The target is the Lsr2 protein of Streptomyces, possibly a single domain of it.

Target sequence: MTHRHIALHTHQKEKHMPINDEDDVTPAEAARIVWLAARKEFRESRGKSGARFERKIDRLLDRAAVREDEKRAIRAEVEQAKRAAEYAKKRDKAVERATRKTSWW

Starting nanobody, numbered sequentially along the chain: EVQLQASGGGLVQAGGSLRLSCAASGSRAVMIVAAWYRQSPGKERELVAKSNPFSTEYADSVKGRFTISNDAAKNTVDLQMNSLKPEDTAVYYCNAVILRRRNRETTEDDVWGQGTQVTVSS

The predicted pose of the binder on its target:
């Protein structure tokens, strides 16, 4: 078990994030989940088990969660690369300013 | 945690139209059942429209004038209100059953939105 999941949930204290692209379910997944939920409810209202439909729903939601975790990881890598580039630019400017000052010799 | 936000209300003349929208926010939430209710001053909250994949229900007083629609991909439920009458004046509330999976557990929550005022002048 990797700790990747734990790191992604460290900000859960902002309990309701009104816009969160890490939570996307595709239109096809959503439509299928709605239908599966209705079929589960229909069977349960007749006294029968809805477990088969529940398992299908769980698989779809788990698949979506994995996909969104991968997107978050990629975005984090891109952001880290941007910060590294910004730091390198600041360092290069500082070196250039120091070099110019001494070159007036 | 899932929240519902209703919008689209306002003042309109009799015979006019309005479209109410209700959107769910929250992680991995799917709106599987949705409804609109309304409440006039001094009256109890009444069902206006309810939708699930098998059926759509409307109050008799709004049949043919109002249309409920779900968009599971956007996690929204809308109420198109046409041919509005002064009797339709009320605070409108959206309600939904939200299916969500967190920590390998799937839950179904019955959630209510804040009301939005609809006023129909004669």
């Amino acid at each position: 078990m990797t700790h990747r999941h734990i790191a992604l949930h460290t900000h859960q204290k902002e309990k309701h994030m009104p816009i969160n692209d890490e939570d996307d379910v595709t239109p096809a997944e959503a439509a299928r989940i709605v239908w599966l939920a209705a079929r589960k409810e229909f069977r349960e209202s007749r006294g029968k088990s809805g477990a088969r439909f529940e398992r299908k729903i769980d698989r779809l939601l788990d698949r979506a969660a994995v996909r969104e975790d991968e997107k978050r990881a990629i975005r984090a890598e891109v952001e880290q690369a941007k910060r590294a580039a910004e730091y390198a630019k600041k360092r290069d400017k500082a070196v250039e300013r120091a070099t110019r000052k001494t070159s007036w010799w | 945690e899932v929240q519902l936000q209703a919008s689209g209300g306002g003042l309109v003349q009799a015979g006019g139209s309005l479209r109410l929208s209700c959107a769910a926010s929250g992680s991995r939430a799917v709106m599987i059942v949705a409804a609109w209710y309304r409440q006039s001053p001094g009256k109890e909250r009444e069902l206006v429209a309810k939708s699930n994949p098998f059926s759509t229900e409307y109050a008799d007083s709004v049949k043919g004038r109002f249309t409920i629609s779900n968009d599971a991909a956007k996690n929204t439920v809308d109420l198109q209100m046409n041919s509005l009458k002064p009797e339709d004046t009320a605070v409108y509330y959206c309600n939904a059953v939200i299916l969500r999976r967190r920590n390998r557990e799937t839950t179904e929550d019955d959630v209510w939105g804040q009301g939005t005022q609809v006023t129909v002048s004669s």

Nothing here has been measured in an assay: the structures and all effects on binding are a model's predictions.

## Step 1: V30M+F54S

The double mutation V30M+F54S is predicted to bind worse than the starting nanobody. Originally, binder V30 in CDR1 rests against target I33, and binder F54 in CDR2 lies on target W35, A38 and F42. The variant cannot be placed reliably, so its contacts are unknown. Either the longer methionine or the loss of the aromatic ring could disturb this hydrophobic packing.

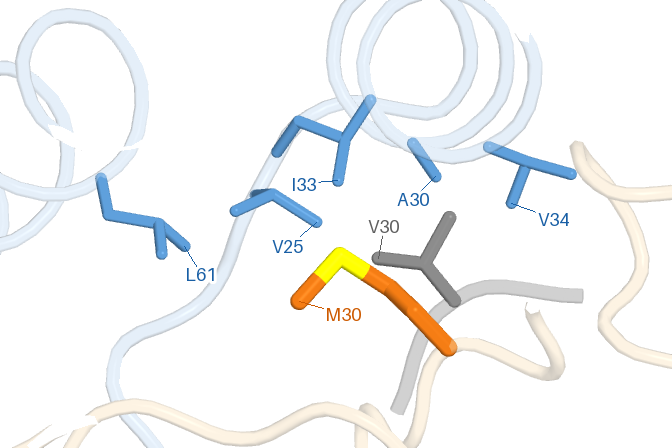
V30M near target V25, A30, I33 and V34, with the old side chain in gray, the new one in orange and target residues in blue. Throughout, dashed lines are the polar contacts of just the one model drawn; the description keeps to bonds found in a majority of the models.

## Step 2: V30F+L99K

V30F+L99K ranks worse than the parent sequence and yields no dependable pose. It puts a bulky ring where valine meets target I33, and a charge where binder L99 in CDR3 meets target I57. Crowding and an unfavorable environment for lysine are both plausible, but their effects cannot be separated.

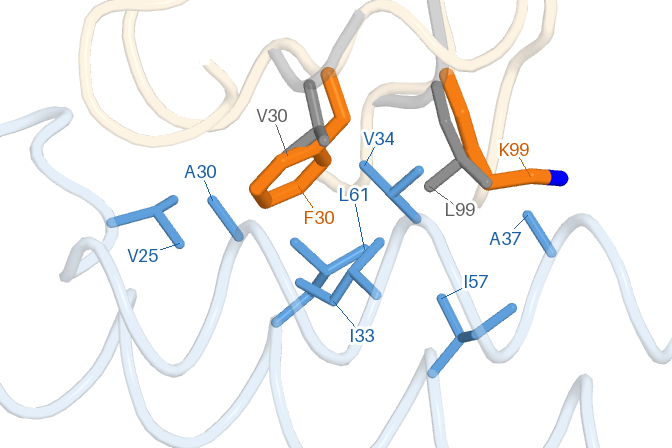
V30F+L99K laid onto the parent's pose, with target I33, I57 and their neighbors.

## Step 3: R101F

With R101F alone, the nanobody is predicted to bind worse. Binder R101, in CDR3, lies along target L61 and forms salt bridges with target D58 and D62. Phenylalanine might suit the leucine but cannot pair with the acids, which probably explains the decline, although the variant's placement is too uncertain to confirm it.

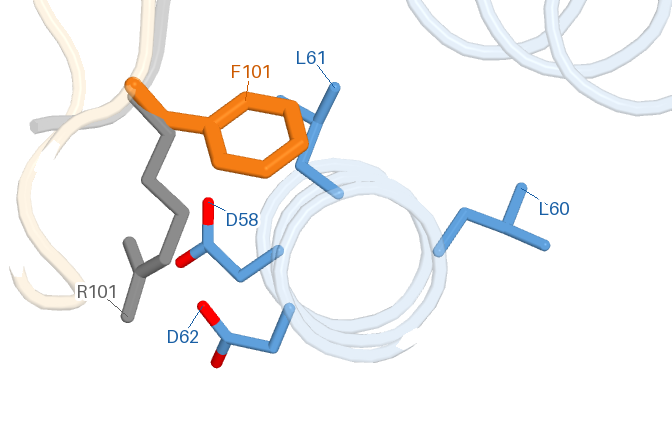
R101F superimposed on the parent's pose, beside target D58, L60, L61 and D62.

## Step 4: G26A+F54I

G26A+F54I ranks about the same as the parent sequence and is not kept. Binder position 26, in CDR1, only grazes the target with either residue. Isoleucine at 54 retains target A38 but loses W35 and F42. As the pose shifts, binder R28 gains a salt bridge with target D24 and binder V30 reaches target V25, which may offset the missing ring.

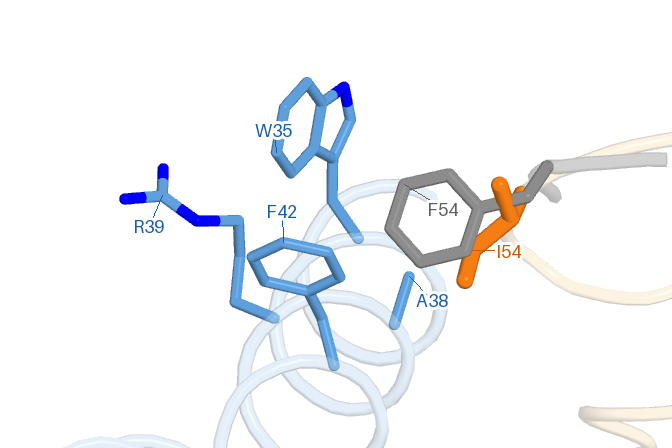
F54I with target W35, A38, R39 and F42.

## Step 5: G26A+I32V

Predicted binding is essentially unchanged by G26A+I32V, so the parent sequence stays. Binder A26 makes no lasting contact, while valine at CDR1 position 32 covers target V34 and A37 just as isoleucine does. The nanobody moves, bringing its V30 against target V25. The patch under position 32 seems to tolerate a slightly smaller branched side chain.

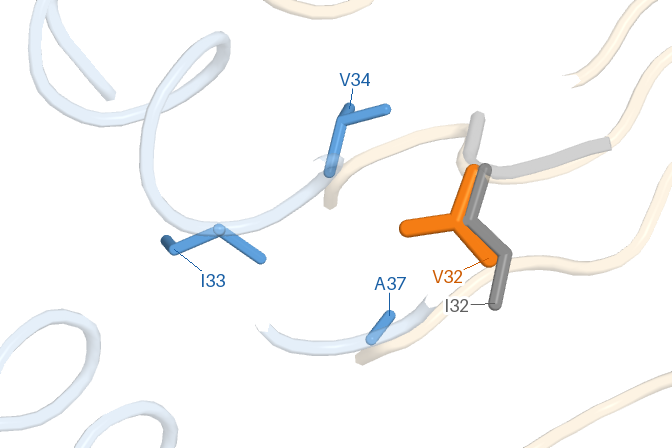
I32V with target I33, V34 and A37.

## Step 6: N52S+S55G

The CDR2 pair N52S+S55G ranks roughly level with the parent sequence and is set aside. Neither position engages the target consistently, before or after mutation, which fits the neutral result. Binder V30 again picks up target V25 in a shifted pose, without evident benefit.

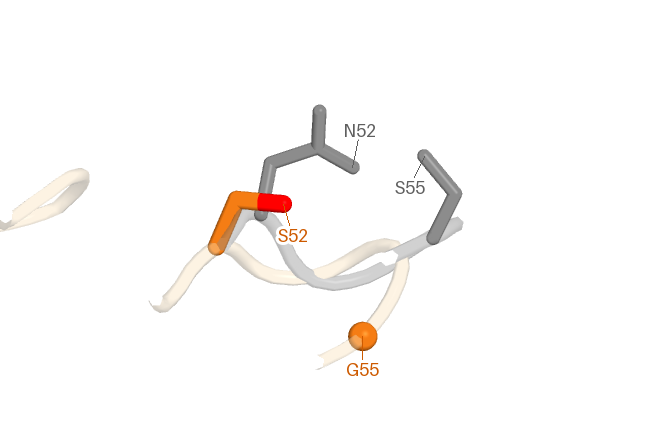
N52S+S55G, with no target residue near enough to draw.

## Step 7: G26L+R101Y

G26L+R101Y is predicted to bind worse, and no trustworthy complex emerges. In the parent sequence, G26 merely brushes target M17, whereas R101 pairs with target D58 and D62. Tyrosine can donate a hydrogen bond but lacks the positive charge. That loss is the likelier cause, given R101F, though the leucine may contribute.

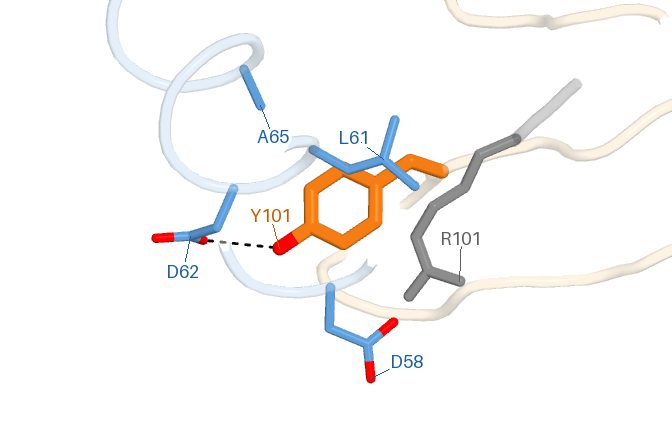
R101Y with target D58, L61, D62 and A65.

## Step 8: R101N+T106I

The ranking is far worse for R101N+T106I, which has no reliable pose. Both CDR3 mutations remove a partner of target D58: asparagine cannot reproduce the arginine's salt bridges, and isoleucine lacks the hydroxyl of binder T106, which hydrogen-bonds to that aspartate. The acidic patch may be left poorly satisfied, but each mutation's share is unknown.

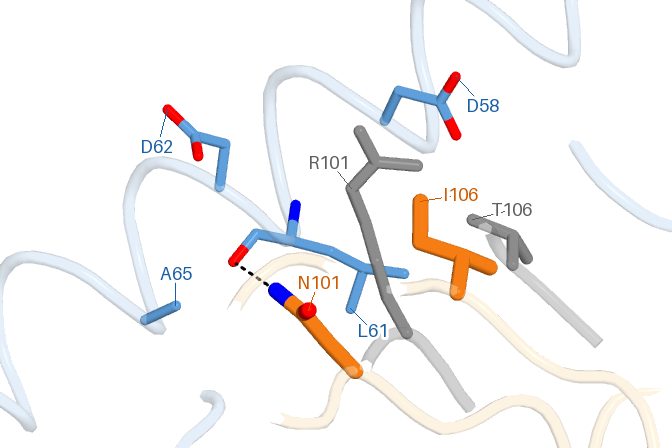
R101N+T106I with target D58, L61, D62 and A65.

## Step 9: F54S+L99R

F54S+L99R is predicted to bind about as well as the parent sequence, which is retained. Binder S54 gives up target W35 and F42, keeps A38 and hydrogen-bonds to E41. Binder R99 still meets target I57, adds L61, and forms salt bridges with target E54 and D58. In the altered pose, binder P53 gains target A37 while binder I32 loses target V34. New polar contacts appear to balance the lost packing.

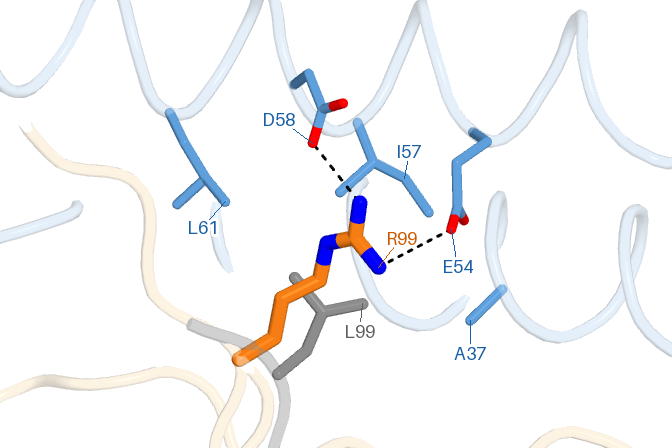
L99R with target A37, E54, I57, D58 and L61.

## Step 10: V33K+L99I

V33K+L99I ranks better and becomes the parent sequence. Binder V33, in CDR1, has no stable contact, but lysine there reaches target E41 and forms a salt bridge. Isoleucine at 99 preserves the contact with target I57, and the pose adjusts so that binder R28 meets target A64. The added charge pair is an attractive explanation, although neither mutation is tested alone.

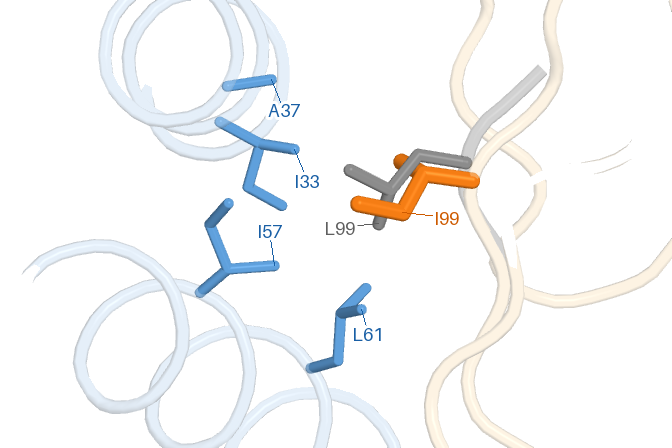
L99I with target I33, A37, I57 and L61.

## Step 11: P53A+S55G

Adding P53A+S55G gives a design that is predicted to bind better, and both mutations are carried forward. Binder P53 sits against target V34, W35 and A38, whereas alanine only skims V34 and A38; position 55 still makes no persistent contact.

The nanobody settles differently, with its V30 gaining target V25 and A30. Binder R28 leaves target A64, and framework residues A72 and A73 leave target A30 and P27. A more flexible CDR2 may permit this rearrangement, but the contacts alone do not explain the gain.

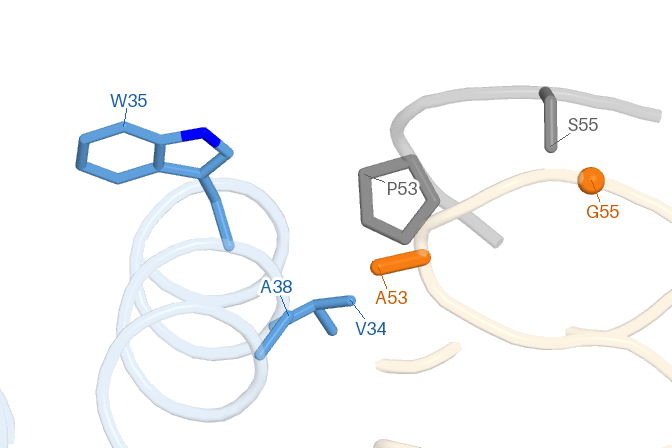
P53A+S55G with target V34, W35 and A38.

## Step 12: A29I

A29I makes no appreciable difference to the ranking and is not adopted. This CDR1 residue lies at the rim, lightly touching target D23 as alanine and target V25 as isoleucine. Although a shift returns binder A73 to target P27, the larger side chain seems to find little to bury itself against.

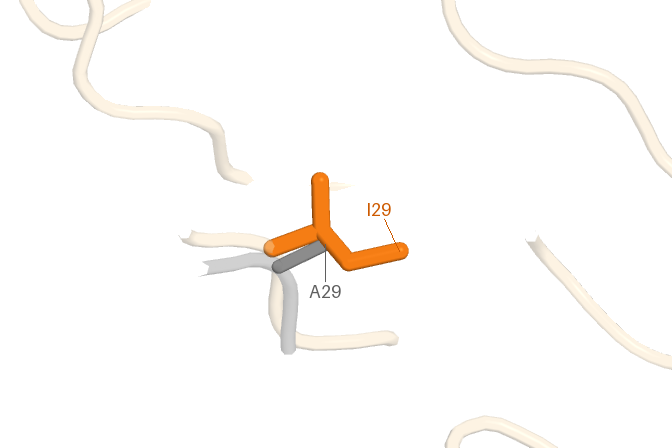
A29I, with no target residue within drawing distance.

## Step 13: R28L

The single mutation R28L is predicted to bind better and joins the parent sequence. Binder R28 makes a backbone hydrogen bond to target D23 and lies against A65. Leucine makes its backbone hydrogen bond to target D24 instead, and nestles against D24, A64 and A65. A compact nonpolar side chain plausibly suits these alanines better than a charged one. The gain comes even though binder R101 loses its packing and salt bridge with target D58 as the pose moves.

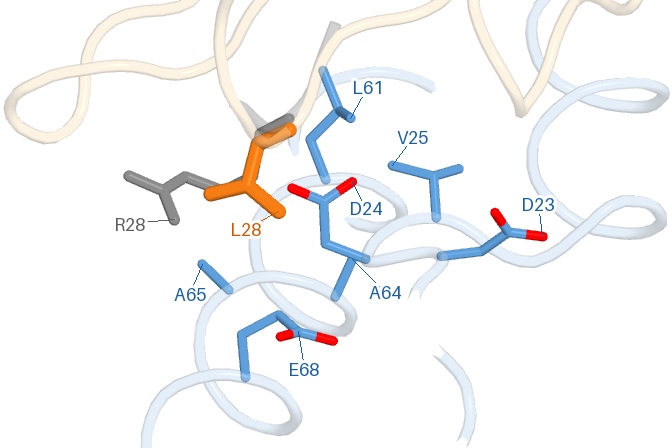
R28L with target D23, D24, A64, A65 and nearby residues.

## Step 14: T106L

With T106L, the design ranks on a par with the parent sequence, so threonine stays. Its hydrogen bond to target D58 gives way to leucine packing against I57 and D58, while binder R101 recovers its salt bridge with D58. The exchange appears even, suggesting that the hydroxyl is dispensable here.

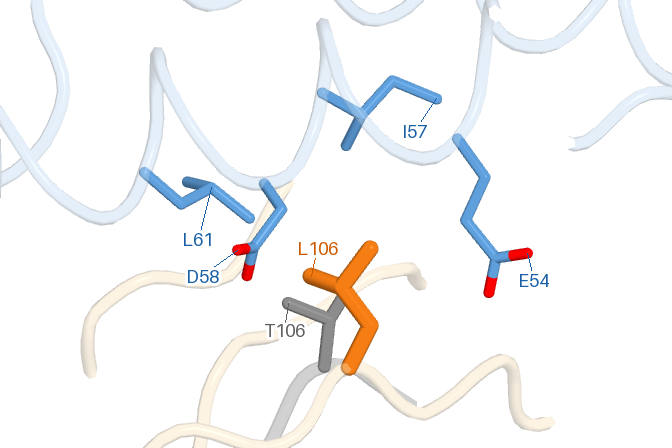
T106L with target E54, I57, D58 and L61.

## Step 15: L28F+F54H

L28F+F54H ranks worse than the parent sequence. Binder F28 spreads further, onto target D23 and E68, but lacks the backbone hydrogen bond to D24. The more polar histidine at 54 loses target W35 and hardly reaches A38. Either loss could be responsible, and the return of binder R101's salt bridge with target D58 in the shifted pose does not compensate.

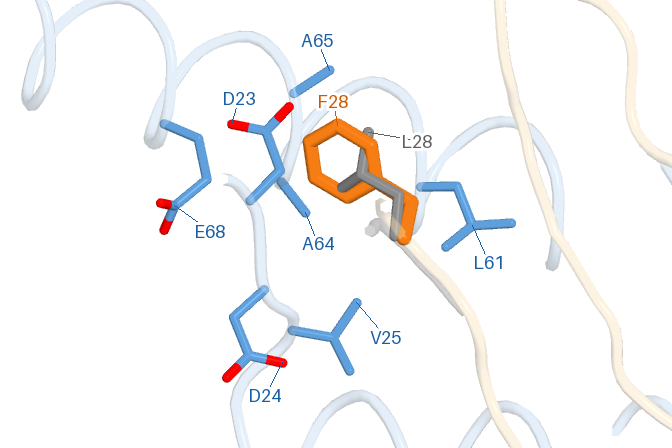
L28F, with the old binder laid onto the new pose, near target D23, D24, A64, A65 and E68.

## Step 16: R100W

R100W leaves predicted binding much as it was and is not retained. Binder R100, in CDR3, only brushes target L61, and tryptophan finds no regular partner. Elsewhere, binder L28 trades its backbone hydrogen bond with target D24 for one with D23, and adds packing on D23 and V25. A large hydrophobic residue seems to offer little where it does not engage the target.

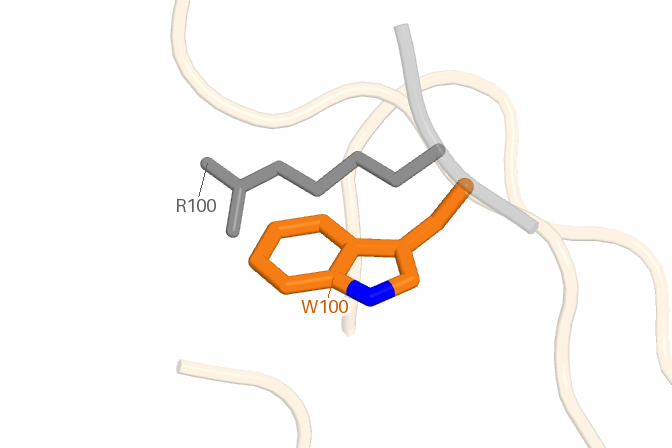
R100W, with no target residue close enough to show.

## Step 17: V30Y+I32Y

V30Y+I32Y is predicted to bind far worse. In the parent sequence, V30 fits against target V25, A30 and I33, and I32 against target V34 and A37. The variant cannot be positioned with confidence, but tyrosines are probably too bulky or too polar for this close nonpolar fit, at one position or both.

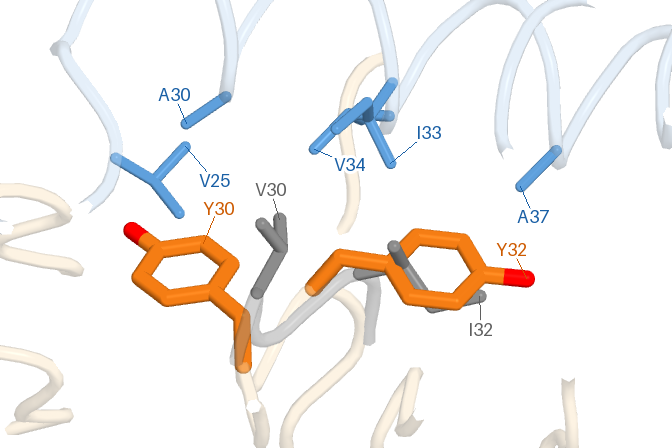
V30Y+I32Y laid onto the parent's pose, with target V25, A30, I33, V34 and A37.

## Step 18: V30M

On its own, V30M ranks far worse. Methionine keeps target A30 and I33 but loses V25, while binder R101 regains its packing and salt bridge with target D58. The contact changes are modest for so large a decline. Shape may matter, with short, branched valine fitting where a long, flexible chain does not, in keeping with the poorer ranking of every variant mutated at this position.

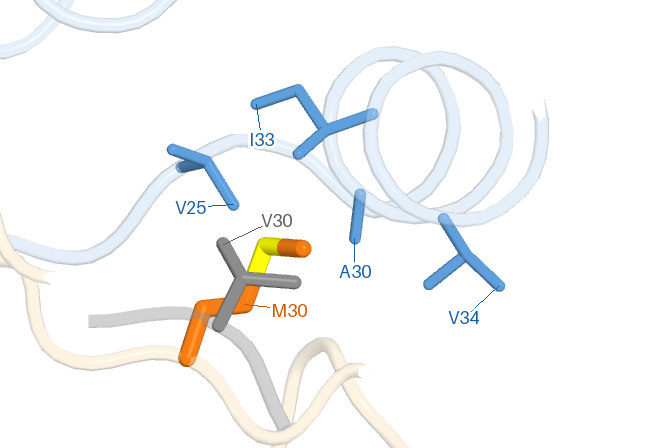
V30M with target V25, A30, I33 and V34.

## The resulting design and the target's preferences

The best design is that of step 13, which carries R28L+V33K+P53A+S55G+L99I. It ranks far better than the starting nanobody, and its interface is predicted with moderate confidence.

Final sequence: EVQLQASGGGLVQAGGSLRLSCAASGSLAVMIKAAWYRQSPGKERELVAKSNAFGTEYADSVKGRFTISNDAAKNTVDLQMNSLKPEDTAVYYCNAVIIRRRNRETTEDDVWGQGTQVTVSS

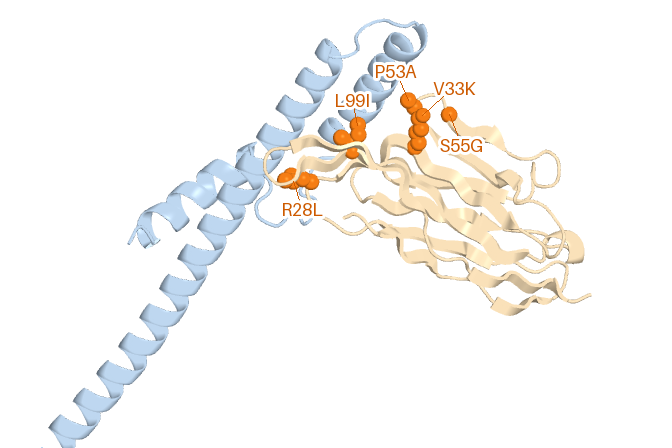
The whole final complex, with the target in pale blue, the binder in pale orange and side chains that differ from the start as orange spheres.

The predictions favor a CDR1 that presents modestly sized aliphatic side chains. Leucine at binder position 28 suits target D24, A64 and A65; valine at 30 suits target V25, A30 and I33; and isoleucine or valine at 32 covers target V34 and A37. In CDR2, the favored combination is A53 with G55, and in the final complex A53 joins F54 against target W35. Isoleucine and serine at 54 are tolerated in variants that gain other contacts, but neither offers a predicted advantage. Binder I99 extends the nonpolar surface to target I57.

Around this core, the predictions favor positive charges that reach the target's acids: binder K33, introduced together with I99, pairs with target E41, and binder R101 pairs with target D62 while lying along L61. Binder position 106 can meet target D58 with either threonine or leucine.

The changes to avoid, by the same predictions, are longer or aromatic side chains at binder position 30, uncharged replacements for R101, and the combinations V30Y+I32Y and L28F+F54H. Added bulk at the peripheral binder positions 26, 29 and 100 brings no predicted benefit in the variants tried.